Exploring a nanobody interface with a DUF72 protein

The target is a DUF72 domain-containing protein from Actinomycetes, possibly just one domain of it: MPAGFEFTLKAWQVVTHSSSSPTYRRMTVPLAQEDRGEVGAFRSTPPVLRGWTRTLECAQVLRATAVLLQCPASFRPTGENVERMTAFLSAAPRQGLRVLWEPRGSRPVSLLVELCRDLDLVHVVDPMQTETVTPEQTYYRLHGTSGMRHVHTDAELERLRDQVRGRPDPYVMFNNLLRARDAERFLELVRGRA

The binder starts as this nanobody: QVQLVETGGGLVQAGGSLRLSCAASGNISSIFRTGWYRQAPGKQRELVAAILRGGYINYADSVQGRFTISRDNAKNAVYLQMNSLTPEDTAVYFCNALRIDRSSDNYAKNYWGQGTQVTVSS

Co-folded model of the target and the binder:
Amino acid sequence: MPAGFEFTLKAWQVVTHSSSSPTYRRMTVPLAQEDRGEVGAFRSTPPVLRGWTRTLECAQVLRATAVLLQCPASFRPTGENVERMTAFLSAAPRQGLRVLWEPRGSRPVSLLVELCRDLDLVHVVDPMQTETVTPEQTYYRLHGTSGMRHVHTDAELERLRDQVRGRPDPYVMFNNLLRARDAERFLELVRGRA
Amino acid sequence: QVQLVETGGGLVQAGGSLRLSCAASGNISSIFRTGWYRQAPGKQRELVAAILRGGYINYADSVQGRFTISRDNAKNAVYLQMNSLTPEDTAVYFCNALRIDRSSDNYAKNYWGQGTQVTVSS
């Protein structure tokens, strides 16, 4: 089976993002007032648990194989945040989905290794910035230095090719406006290497 | 099953110290986190300190710098050294172990000790 036919679904922001996050300003239906102190940071609260259940329901409809937990930089590795993440992810049903975790900001490598190993997480990174602690399940998300309008250069794509070389079944996801074009450029580069 | 037995609670004056101990027995091979939680009257149980299986240590902000968690793997024991105690530290302290067995979808289970009372007088 070709590796490129899997779907990854991003978890609903109520699981990972506090109510102050700009992502809530773009919602068609505003976050309920009673939920504002109760969302984000893997809190085991009714709105977070509902958001996780909704994410799983959508993943089943779309036949996704993985769910992405993309954390904001404001989710610092404090004692309380590590405890909340551990409690949530150890208890939450996964229904056969791989759980991908993209932290933002720096964390001790020993914490990343322990959380990913013990909670069965795939460590998602931008390989231009950080090395993954789960290299046996390589999953890259490229954000580009210019944000959503970034167009990846040939040199960046060649560096990316070199970084995935020799890794079994790597997943490389582009997250810019021209992501489909950059992904096609990258595939041609990897195949031309042969 | 995992069994947890706490010792070391008691009454102490503000500024004093106590050392709590927790011995684990039973099916302990899949424990990935052990630690201490506390519950004051009328309040929710909250994290104090935890150790992950590989040794990463996790403290609540309110105890950072005053409390030290440690582990003796040979004895399957976890300790909490509590220094510079204040009346706000008064609570029942519970040992906790989180066991994960990924052979089934309902694979995580928390185990709790009976708790030990810590009272800090002013």

The site is mostly helical. It mixes the target's acidic Glu80, Glu83, Glu114 and Asp118 with nonpolar residues such as Val82, Leu111 and Leu119. The nanobody meets it with its three binding loops, CDR1 to CDR3, and part of its framework. Numbering runs sequentially along each chain.

All structures here are computed, and every effect on binding is estimated from those models rather than measured. Each mutant is made from the best design so far, called the reference, and compared with it.

What does L52K/R102H do? Leu52 in CDR2 rests against target Glu114, while Arg102 in CDR3 hydrogen-bonds to the backbone of target Arg117 and touches Asp120. Predicted affinity decreases sharply. The mutant has no reliable modelled position on the target, so neither change can be singled out.

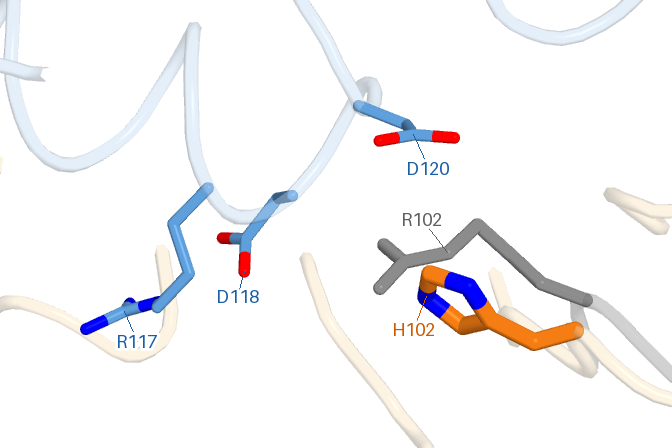
R102H near target Arg117, Asp118 and Asp120, with the old side chain gray, the new one orange and target residues blue. Here and below, any dashes link polar atoms that lie close in one sampled model; the description keeps to bonds found in a majority of the models.

How does L52H/Y59H fare? Leu52 lies on target Glu114, and Tyr59, also in CDR2, only grazes target Gly79. The calculation strongly disfavors the pair and finds no convincing complex. Since Tyr59 makes so little contact, losing leucine's nonpolar packing is the likelier cause.

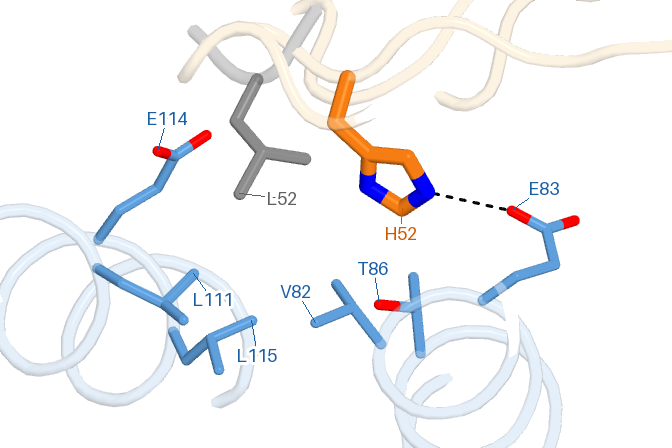
L52H among target Val82, Leu111, Glu114 and Leu115.

What if CDR2 takes two lysines, G55K/Y56K? Gly55 and Tyr56 both make backbone hydrogen bonds to target Glu114, and the tyrosine also covers target Pro108 and Leu111. Predicted affinity falls steeply, with no dependable docking. Positive charge near a glutamate apparently cannot make up for the lost ring and glycine's flexibility.

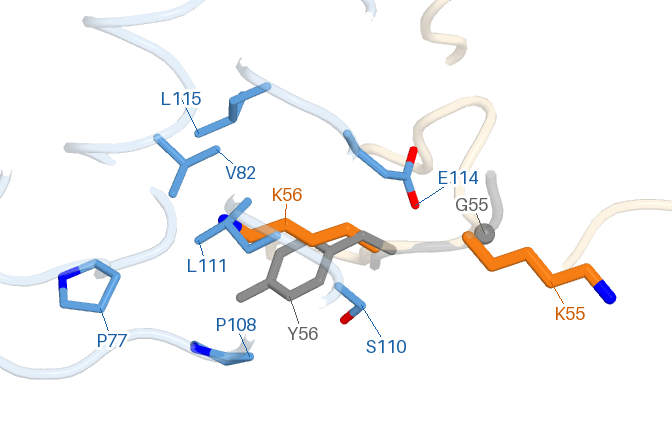
G55K/Y56K beside target Pro108, Leu111 and Glu114.

And L52H/R53N? Leu52 contacts target Glu114, while its neighbor Arg53 bonds to that glutamate through its backbone and forms a salt bridge with target Asp118. This mutant is heavily disfavored. Its placement is uncertain, but neutral asparagine cannot keep the salt bridge, which may compound the loss of leucine.

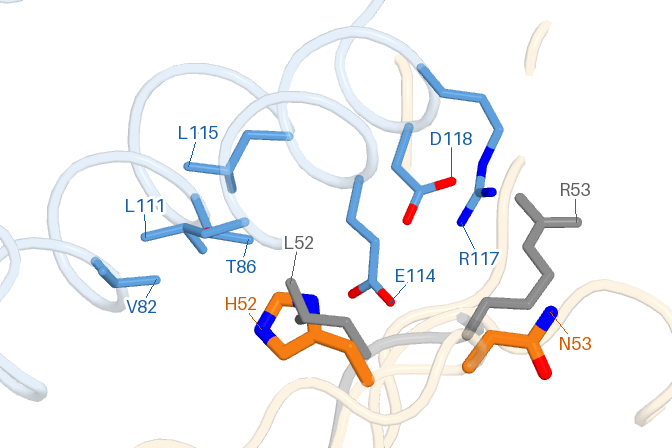
L52H/R53N with target Glu114, Arg117 and Asp118.

What happens in CDR3 with I100L/R102G? Ile100 brushes target Ser90, Asp118 and Leu119, and Arg102 reaches target Arg117 and Asp120. A large decrease in predicted affinity follows, without a trustworthy structure. Glycine removes the arginine's reach and may also loosen the loop.

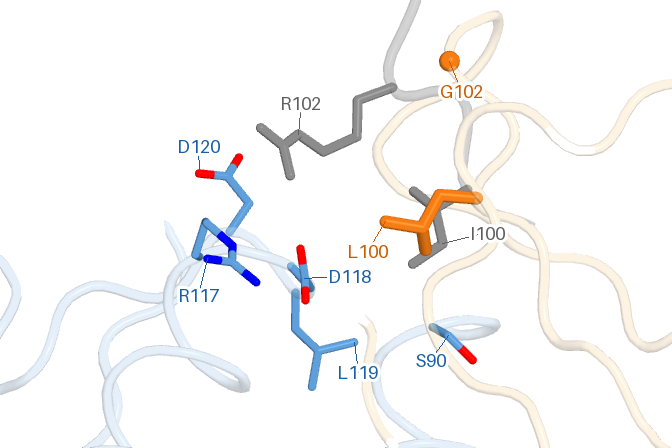
I100L/R102G near target Ser90, Arg117 and Asp120.

How about Y107F/A108S, further along CDR3? Tyr107 skims target Leu89, Ser90 and Arg94, and Ala108 sits against Ser90. Predicted affinity increases, and this mutant becomes the reference. Ser108 keeps the packing and adds a hydrogen bond to the backbone of target Ser90, which Phe107 hardly contacts. That bond plausibly explains the gain, though the changes are not tested separately. Elsewhere, binder Arg53 moves away from the like charge of target Arg117, and binder Arg102 leaves target Asp120.

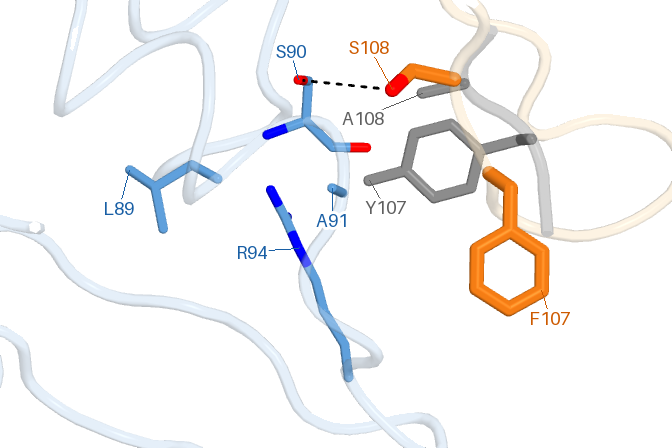
Y107F/A108S beside target Leu89, Ser90 and Arg94.

What comes of R53K/R102L? In this reference, binder Arg53 only lightly contacts target Glu114, Arg117 and Asp118, and binder Arg102 lies near the positive target Arg94. The calculation strongly disfavors the mutant and cannot place it securely. Such sparse contacts do not explain so large a loss.

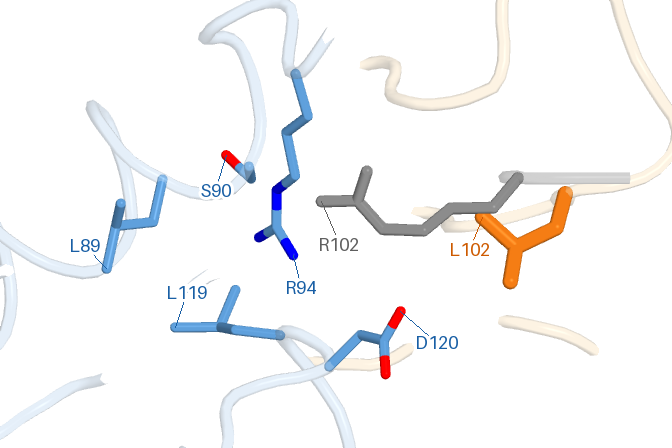
R102L near target Ser90, Arg94 and Leu119.

Where does G54P/S108D lead? The backbone of binder Gly54 bonds to target Glu114, and binder Ser108 bonds to the backbone of target Ser90. Predicted affinity drops far below the reference, and no clear arrangement emerges. Proline lacks the amide hydrogen that glycine donates, and a charged aspartate cannot donate as serine does, so either change could be responsible.

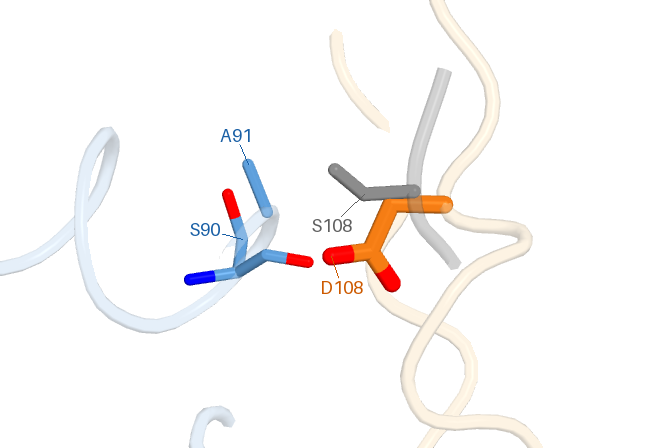
S108D next to target Ser90 and Ala91.

What is the effect of F32S/Y56T? Phe32 in CDR1 lies against target Thr86 and Asp118, and binder Tyr56 against target Pro108 and Leu111. The pair is strongly disfavored, leaving the binding mode unresolved. Small polar side chains probably cannot cover the surface that the rings do.

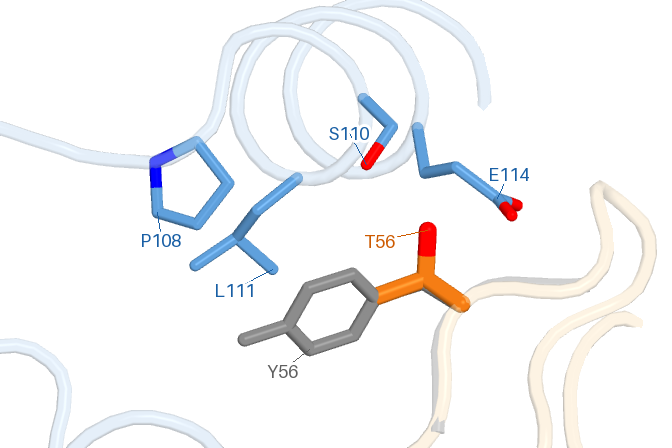
Y56T with target Pro108, Leu111 and Glu114.

How does the calculation treat I31S/N58L? Ile31 in CDR1 has no consistent target contact, while Asn58 in CDR2 touches target Gly79 and Val82 and bonds to the Gly79 backbone. The mutant is favored, and both changes carry forward. Leu58 gives up the hydrogen bond but keeps the packing, suggesting that this patch suits a nonpolar side chain, although Ser31 could contribute indirectly. Binder Arg102 also replaces Ser108 as the partner of target Ser90, and binder Phe32 slips off target Asp118.

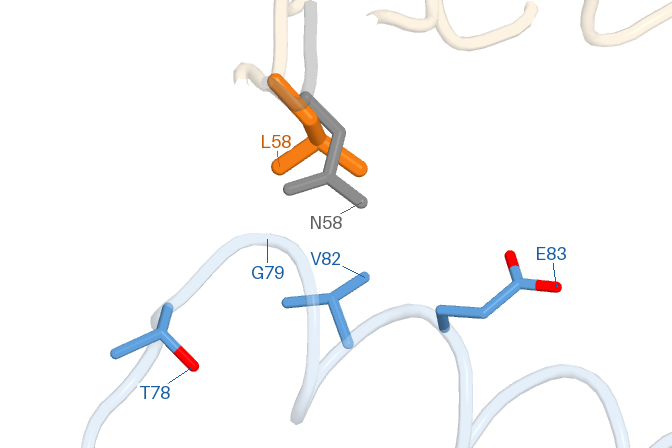
N58L beside target Gly79, Val82 and Glu83.

What about G54S/Y56G? Both CDR2 residues make backbone bonds to target Glu114, and Tyr56 also leans on target Pro108 and Leu111. Predicted affinity decreases greatly. The nanobody shifts, and although Ser54 keeps its backbone bond and adds a side-chain bond to Glu114, Gly56 has no lasting contact and binder Gly55 loses its bond. The new bonds, here and elsewhere, seem a poor trade for the tyrosine.

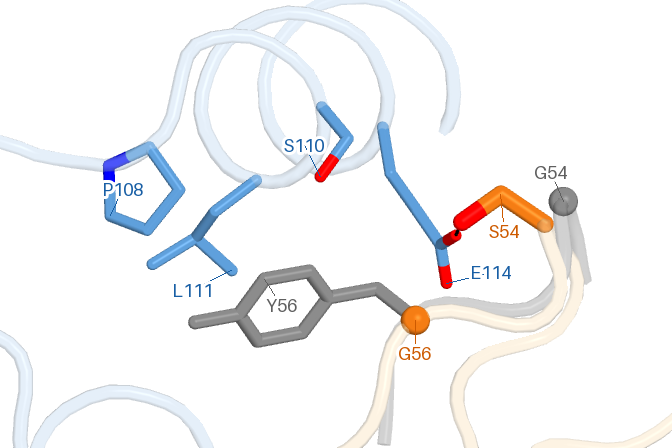
G54S/Y56G near target Pro108, Leu111 and Glu114.

What does L58F/S103K bring? Binder Leu58 rests on target Gly79 and Val82, and Ser103 in CDR3 just reaches target Asp120. An increase in predicted affinity makes this the new reference. Phe58 extends the packing to target Glu83, and binder Phe32 settles against target Thr86, Asp118 and Leu119. Lys103 still only grazes Asp120, so the larger ring is the likelier contributor, though charge attraction may help.

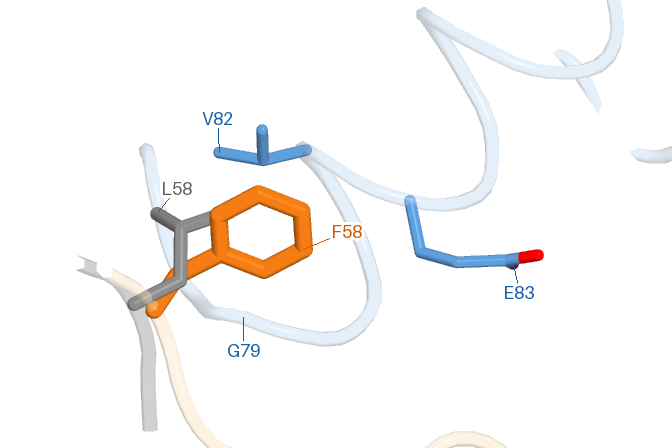
L58F with target Gly79, Val82 and Glu83.

How do two asparagines, G54N/R102N, compare? Binder Gly54 bonds to target Glu114, while binder Arg102 now bonds to the backbones of target Ser90 and Ala92 and lies along Arg94 and Leu119. The calculation disfavors this mutant by a wide margin and gives no firm placement. Asparagine is probably too short to stand in for arginine, and may also disturb the CDR2 turn.

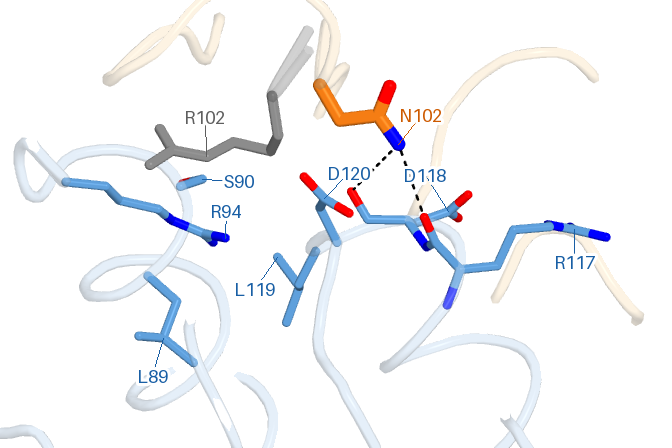
R102N among target Ser90, Arg94 and Leu119.

What follows from L52D/F58S? Binder Leu52 touches target Glu114, and binder Phe58 spans target Gly79, Val82 and Glu83. Predicted affinity is much lower, with no credible complex. Both changes strip away nonpolar surface, and the aspartate may additionally repel Glu114.

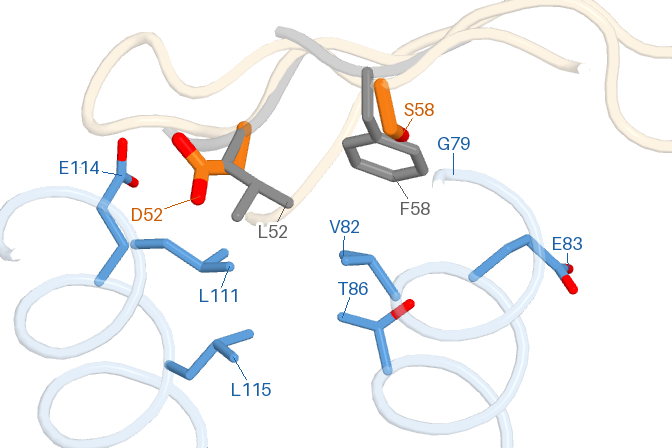
L52D/F58S near target Gly79, Val82, Glu83 and Glu114.

And what of G55Y/F58N? The backbone of binder Gly55 bonds to target Glu114, and binder Phe58 covers target Gly79, Val82 and Glu83. The mutant is disfavored, so the reference stands. In a shifted complex, Tyr55 scarcely meets Glu114, while Asn58 touches target Glu80 and bonds to Glu83. Binder Phe32 loses its packing, and the contacts gained elsewhere apparently do not compensate.

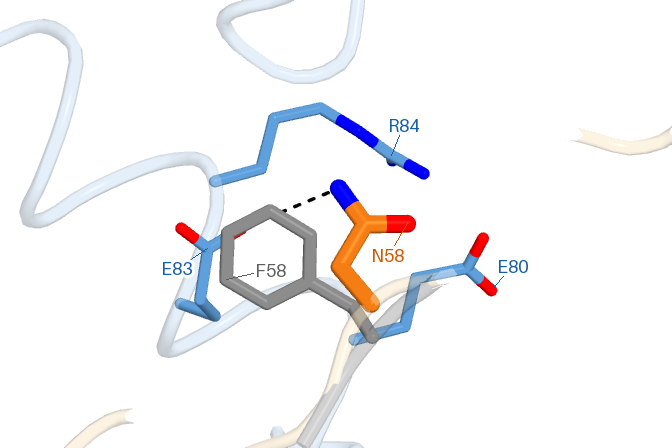
F58N beside target Glu80, Glu83 and Arg84.

The best design overall carries I31S/N58F/S103K/Y107F/A108S. Its interface is confidently modelled, and the calculation favors it far above the start: QVQLVETGGGLVQAGGSLRLSCAASGNISSSFRTGWYRQAPGKQRELVAAILRGGYIFYADSVQGRFTISRDNAKNAVYLQMNSLTPEDTAVYFCNALRIDRKSDNFSKNYWGQGTQVTVSS

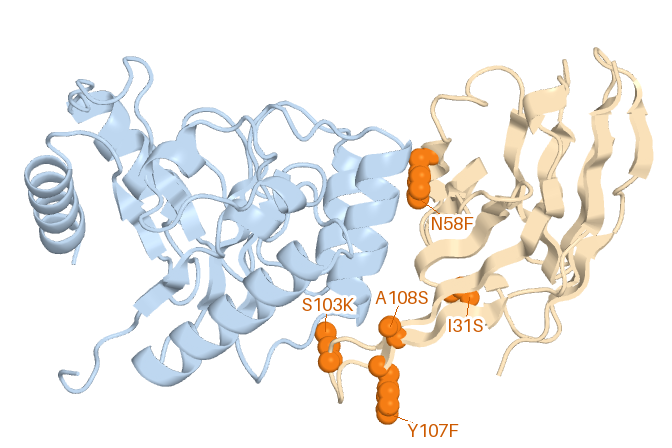
The final complex, with the target pale blue, the binder pale orange and side chains that differ from the start as orange spheres.

So what does this target want? Because changes come in pairs, lessons about single positions are inferences. The predictions favor a CDR2 whose backbone, from Arg53 through Tyr56, hydrogen-bonds to target Glu114, with glycines at 54 and 55. Around that turn they favor nonpolar Leu52, Arg53 paired with target Asp118, and aromatic rings: binder Tyr56 on target Pro108 and Leu111, binder Phe58 on target Gly79, Val82 and Glu83, and binder Phe32 on target Thr86, Asp118 and Leu119.

Hydrogen-bond donors complete the modelled interface. In CDR3, the long Arg102 and small Ser108 engage the target backbone around Ser90. Binder Arg33 and Tyr37, never varied here, hold target Glu83.

The predictions disfavor mutants that trade those rings for small or charged residues, put a polar side chain at 52, or replace the CDR2 glycines, Arg53 or Arg102. Despite the site's acidity, they favor keeping close packing and backbone hydrogen bonds over adding positive charge at their expense.